A phenylalanine in one of the target's helices lay at the heart of the site, offering its greasy ring among mostly polar neighbours. The target was a bacterial hexulose-6-phosphate synthase, possibly just one domain of it, and the binder was a helical minibinder of 93 residues.

Target sequence: MSHKHKVTIEKVFAHPIATNIDWKKLASALEHFGAEIDVSNANRAHIKLNDAELTLGLPHHGHELANKEEVTKLRHFLEEQGLTPDSL

Starting binder: SIFDILDALIRTILKEKDPRRIAKLLEILEKQLKKLNKKLGSKELERFIKQAKKNKRKAEKMAKGEDPDRNGANINVSLNSIRIKLRRIEAAQ

The predicted pose of the binder on its target:
Amino acid sequence: MSHKHKVTIEKVFAHPIATNIDWKKLASALEHFGAEIDVSNANRAHIKLNDAELTLGLPHHGHELANKEEVTKLRHFLEEQGLTPDSL
Amino acid sequence: SIFDILDALIRTILKEKDPRRIAKLLEILEKQLKKLNKKLGSKELERFIKQAKKNKRKAEKMAKGEDPDRNGANINVSLNSIRIKLRRIEAAQ
Repeated sequence: MSHKHKVTIEKVFAHPIATNIDWKKLASALEHFGAEIDVSNANRAHIKLNDAELTLGLPHHGHELANKEEVTKLRHFLEEQGLTPDSL
Repeated sequence: SIFDILDALIRTILKEKDPRRIAKLLEILEKQLKKLNKKLGSKELERFIKQAKKNKRKAEKMAKGEDPDRNGANINVSLNSIRIKLRRIEAAQ
């Protein structure tokens, strides 16, 4: 059940930085691990985990998180919240 | 030290498979965090205490068969966050 979610989290930590992370799969994995996500009309995701919050810019086109800066922001946030490949 | 006790307790919870035992251990964790917070007085420790209470409720849901994979994963992520941050608090002493 959680294997595909673990793989998705591992992709966030991939080297080199992945630019083909499917947003729907990422949101599902984050929610499985306890995140609450609210997506605004401005293509921004507000991700809450462990009472901390991240605002992530979503792609205007396509289904993938293609911006390296946003992937990096997400990676740092997940490290702070203990949601890393090593912790799964 | 109290930090070593907390770390060992969290590691024990992370290995435990029985949700009833997880809930009991989380109650002990809450008490130990309150003890540390009484000494240090920290907003971050207050947040950990709230997290331990919330995790205990999730373990109780698991014991009833309510969404055990999701509740278990949520507890594990929360506890790993607390363990990492407790070591940072220790290092700042």

That phenylalanine, F33, was met by A73 and V77 on the binder's fourth helix. Every structure and binding outcome described here was predicted by computer, and none was measured. Each swap changed the binder and was judged against the running best, initially the starting design.

## Trial 1: R70F and V77I

Binder R70 hydrogen-bonded to the backbone of target E31, and V77 rested against target F33 and L83. The calculation disfavored the pair, which was dropped. No reliable pose emerged, so neither the lost polar group nor the added bulk could be singled out.

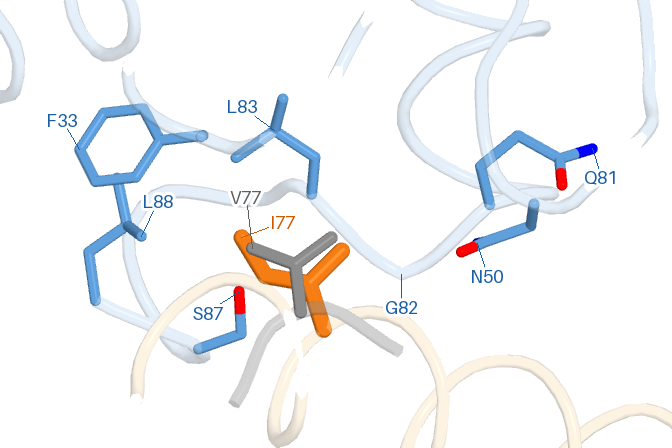
V77I near target F33 and L83, with the old side chain gray, the new one orange and target residues blue. In every panel, a dashed line is a polar contact in that particular model; the text follows the consensus of the predictions, so the two can differ.

## Trial 2: S81N

Binder S81 lay against target Q81. The swap was favored and became the running best. Asparagine touched target N50 and Q81 and hydrogen-bonded to both Q81 and the E80 backbone, while binder R47 gained contact with target D51. The longer side chain probably reached partners that serine could not, with an amide able to donate and accept hydrogen bonds.

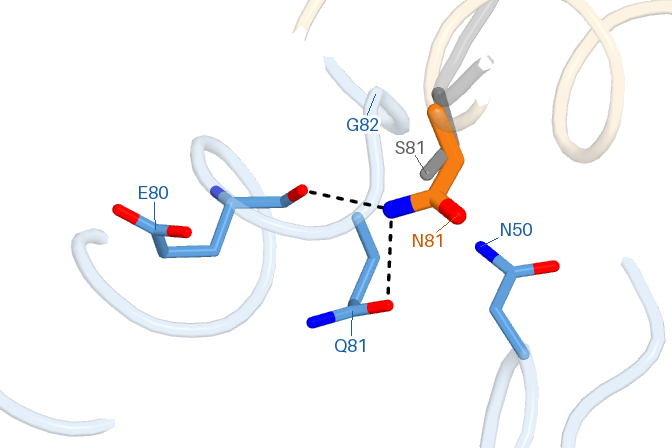
S81N beside target N50, E80 and Q81.

## Trial 3: V77F

Binder V77 now nestled among target F33, L49 and L83. Phenylalanine was strongly disfavored, and valine stayed. The complex could not be placed with confidence, perhaps because the ring was too large for this hydrophobic patch.

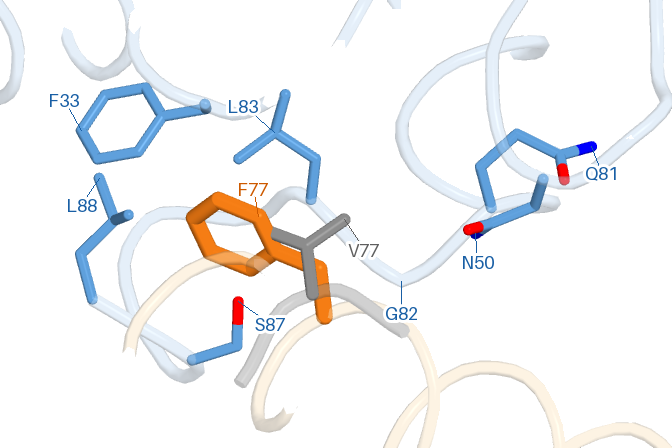
V77F near target F33 and L83.

## Trial 4: R88H

Binder R88 formed a salt bridge with target E80. The calculation was essentially indifferent to histidine, and arginine was kept. H88 made no lasting contact, suggesting that the bridge added little, as is common for charge pairs exposed to water.

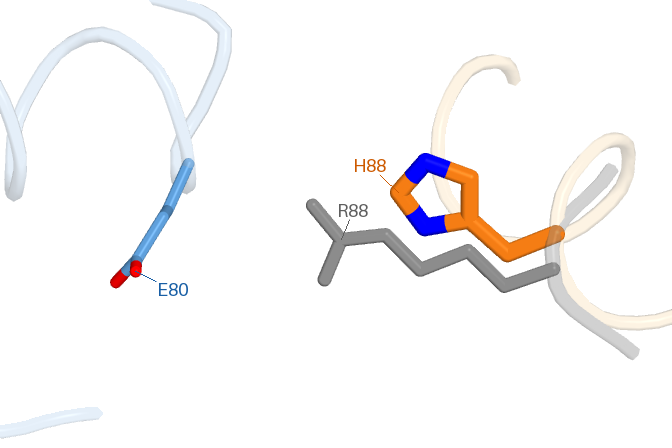
R88H with target E80.

## Trial 5: A73V

Binder A73 sat against target F33. Valine was disfavored and set aside. It found no consistent contact, and its neighbours shifted: binder V77 left F33, R70 left target H32, and N74 lost its hydrogen bond to target G34. New contacts from binder D69, G72 and N74 did not compensate. The branched side chain may have kept the helix from seating as before.

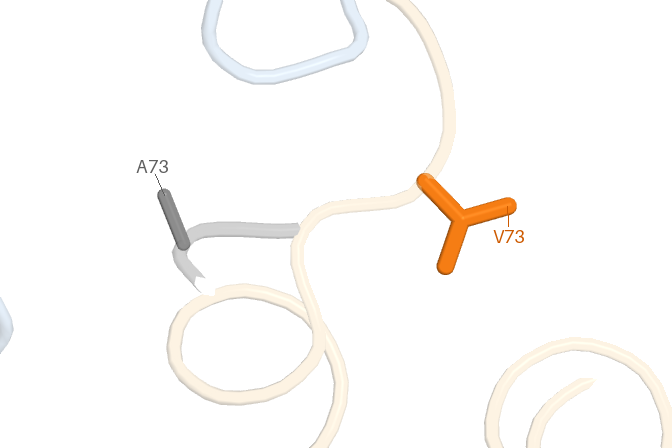
A73V, with the old binder laid onto the new pose and no target residue close enough to draw.

## Trial 6: N81D

Binder N81 touched target N50 and hydrogen-bonded to target Q81 and the E80 backbone. The calculation strongly disfavored aspartate, leaving the running best unchanged. No dependable pose was found. Aspartate has asparagine's shape but lacks its donor group, and it would bring negative charge close to E80.

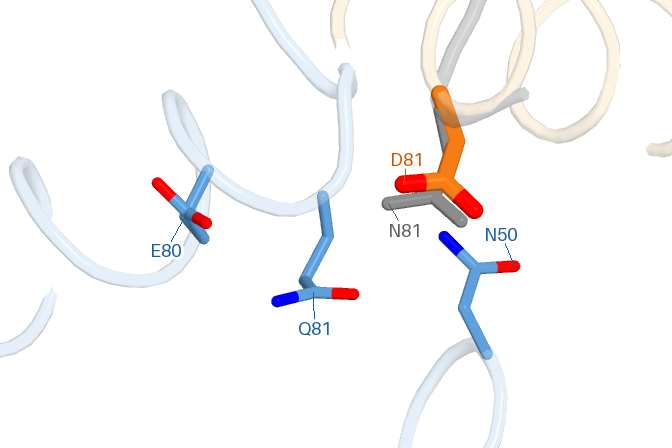
N81D among target N50, E80 and Q81.

## Trial 7: R88S

This swap again replaced the binder arginine that paired with target E80. Serine was neither favored nor disfavored, so R88 remained. Like histidine, it had no stable contact, reinforcing the inference that this salt bridge was dispensable.

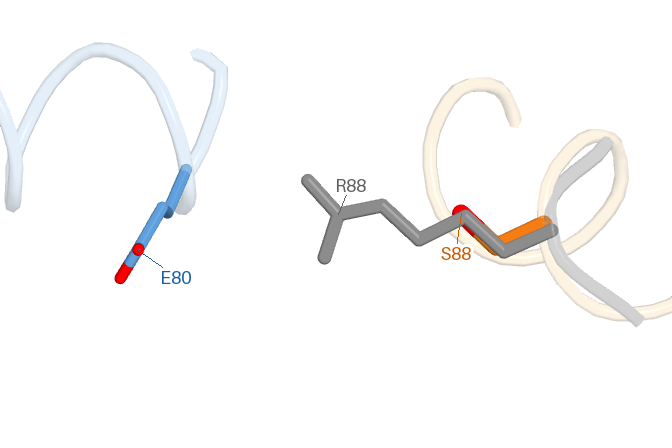
R88S with target E80.

## Trial 8: V77H

Histidine replaced the binder valine lying against target F33, L49 and L83. It was heavily disfavored and discarded. The pose was again uncertain. Both rings tried here were bulkier than valine, so crowding was a plausible shared cause, with histidine's polarity a possible further cost.

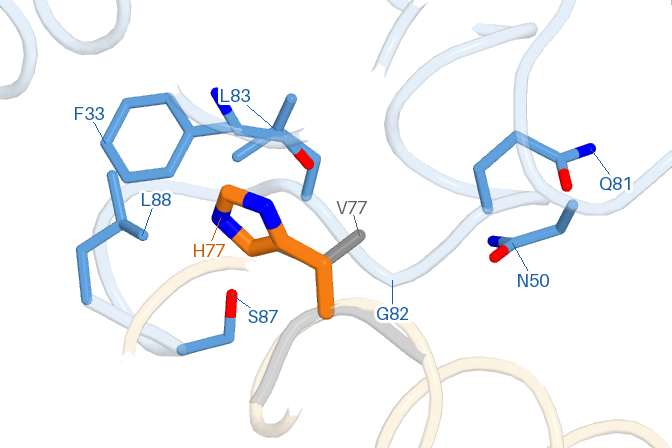
V77H near target F33 and L83, with the variant laid onto the earlier design's pose.

## Trial 9: R47F and S78R

R47, on the binder's third helix, leaned on target D51, while binder S78 only grazed target N50. Together the swaps were strongly disfavored, and neither was kept. Without a trustworthy pose, the cause stayed open: the pair removed a positive charge beside D51 and also added bulk near N50.

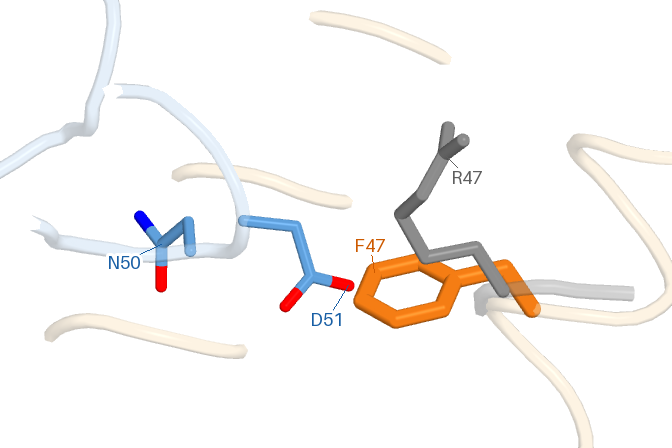
R47F near target N50 and D51.

## Trial 10: R70E

Binder R70 hydrogen-bonded to the backbone of target E31 and touched H32. The calculation disfavored glutamate, so arginine stayed. E70 still touched H32 but lost the hydrogen bond. That loss, or repulsion from the acidic E31, could explain the result.

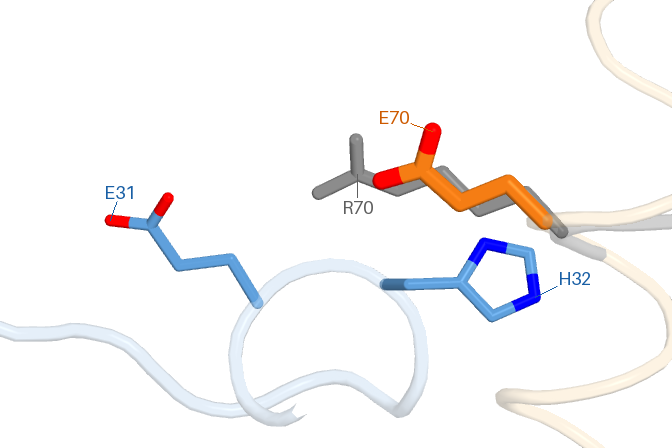
R70E beside target E31 and H32.

## Trial 11: D69I

Binder D69 hydrogen-bonded to the backbone of target M1. Isoleucine was disfavored and was not retained. It merely brushed target H32, and farther along the helix binder N81 lost its hydrogen bond to target Q81. A hydrocarbon side chain probably suited this polar edge poorly.

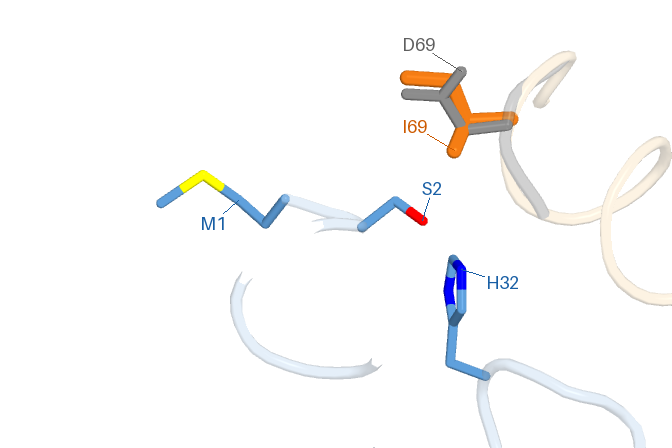
D69I near target M1, S2 and H32.

## Trial 12: Q51R and R70K

Q51, on the binder's third helix, scarcely reached target N50, while binder R70 touched target H32 and hydrogen-bonded to the E31 backbone. The pair was favored, giving a new running best. R51 lay against N50, hydrogen-bonded to it and formed a salt bridge with target D51. K70 kept the H32 contact and the positive charge, but not the hydrogen bond. The contacts of R51 offered a plausible explanation, though neither swap was tested alone.

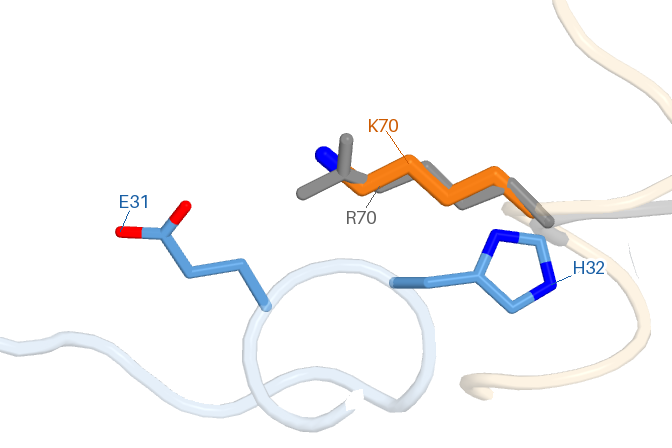
R70K beside target E31 and H32.

## Trial 13: N74D

Binder N74 hydrogen-bonded to the backbone of target G34. Aspartate was sharply disfavored, and asparagine was retained. No credible pose resulted. If the amide had been donating to a backbone carbonyl, a carboxylate could not have taken over that role.

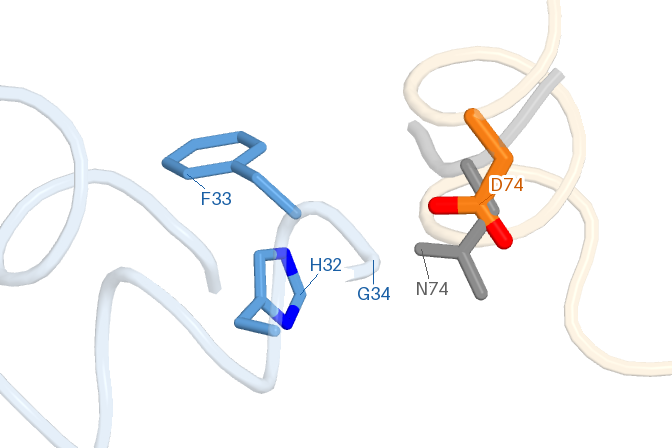
N74D alongside target H32, F33 and G34.

## Trial 14: D69E

In the running best, binder D69 now only skimmed target H32. Glutamate made no real difference to the calculation and was not adopted. It reached target M1 and S2 and hydrogen-bonded to S2, including its backbone. Chain ends are often mobile, which may be why these contacts brought no gain.

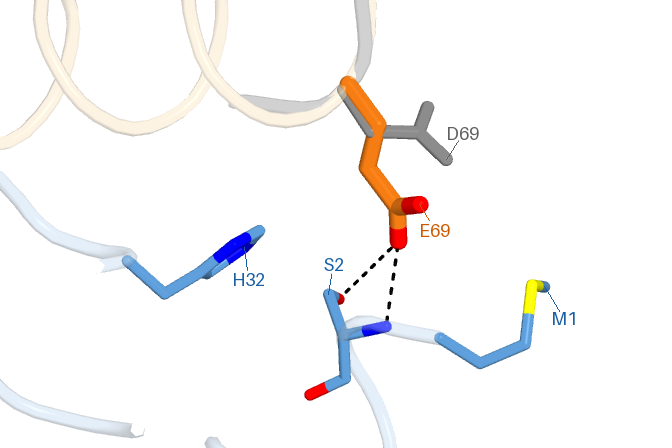
D69E near target M1, S2 and H32.

## Trial 15: N81D

This swap returned in the binder carrying R51 and K70, where N81 still touched target N50 and hydrogen-bonded to target Q81 and the E80 backbone. It was again strongly disfavored and dropped. This time a pose was obtained: D81 touched N50 and Q81 without the hydrogen bonds, and binder A73 gained contact with target H32. Filling the space was apparently not enough without the neutral amide.

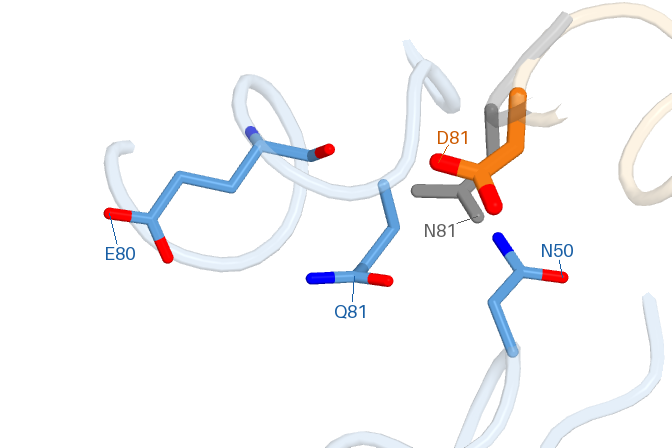
N81D with target N50, E80 and Q81.

## Trial 16: N74Q

Glutamine replaced the binder asparagine that hydrogen-bonded to the backbone of target G34. The calculation strongly favored it, and it became the running best. Q74 hydrogen-bonded to the backbone of target H32 instead and packed against F33 and G34. Its extra methylene probably let it cover F33 while preserving the amide that aspartate had lacked.

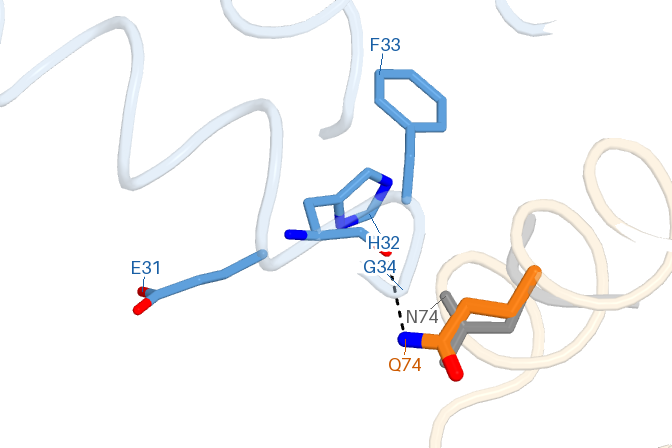
N74Q alongside target H32, F33 and G34.

## What the predictions favored

The best design overall carried Q51R, R70K, N74Q and S81N. It was strongly favored over the start, and its predicted interface was confident.

Final binder: SIFDILDALIRTILKEKDPRRIAKLLEILEKQLKKLNKKLGSKELERFIKRAKKNKRKAEKMAKGEDPDKNGAQINVSLNNIRIKLRRIEAAQ

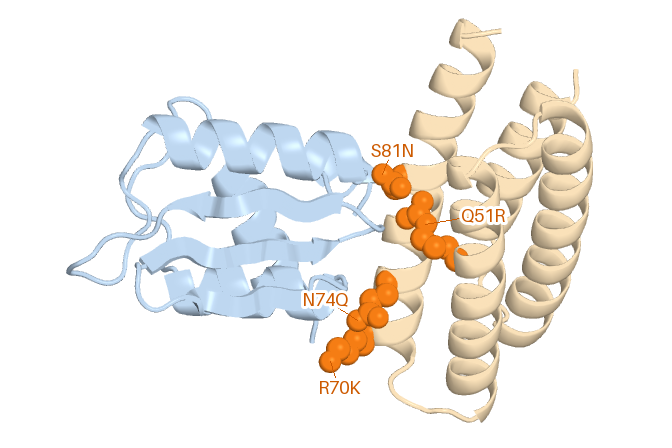
The final complex, with the target pale blue, the binder pale orange and side chains that differ from the start as orange spheres.

The predictions favored a compact hydrophobic centre, with binder A73 against target F33 and V77 among target F33, L49 and L83. Beside it they favored neutral amides: binder Q74 reaching the target H32 backbone, and binder N81 bonding to target Q81 and the E80 backbone.

Positive side chains appeared to suit the flanks, with binder R47 and R51 near target D51 and binder K70 by target H32, although their separate contributions remained uncertain. Binder position 88 tolerated the loss of its salt bridge, and position 69 accepted either acidic residue.

The changes to avoid in the binder, by these predictions, were rings at 77, valine at 73, isoleucine at 69, glutamate at 70, and aspartate at 74 or 81.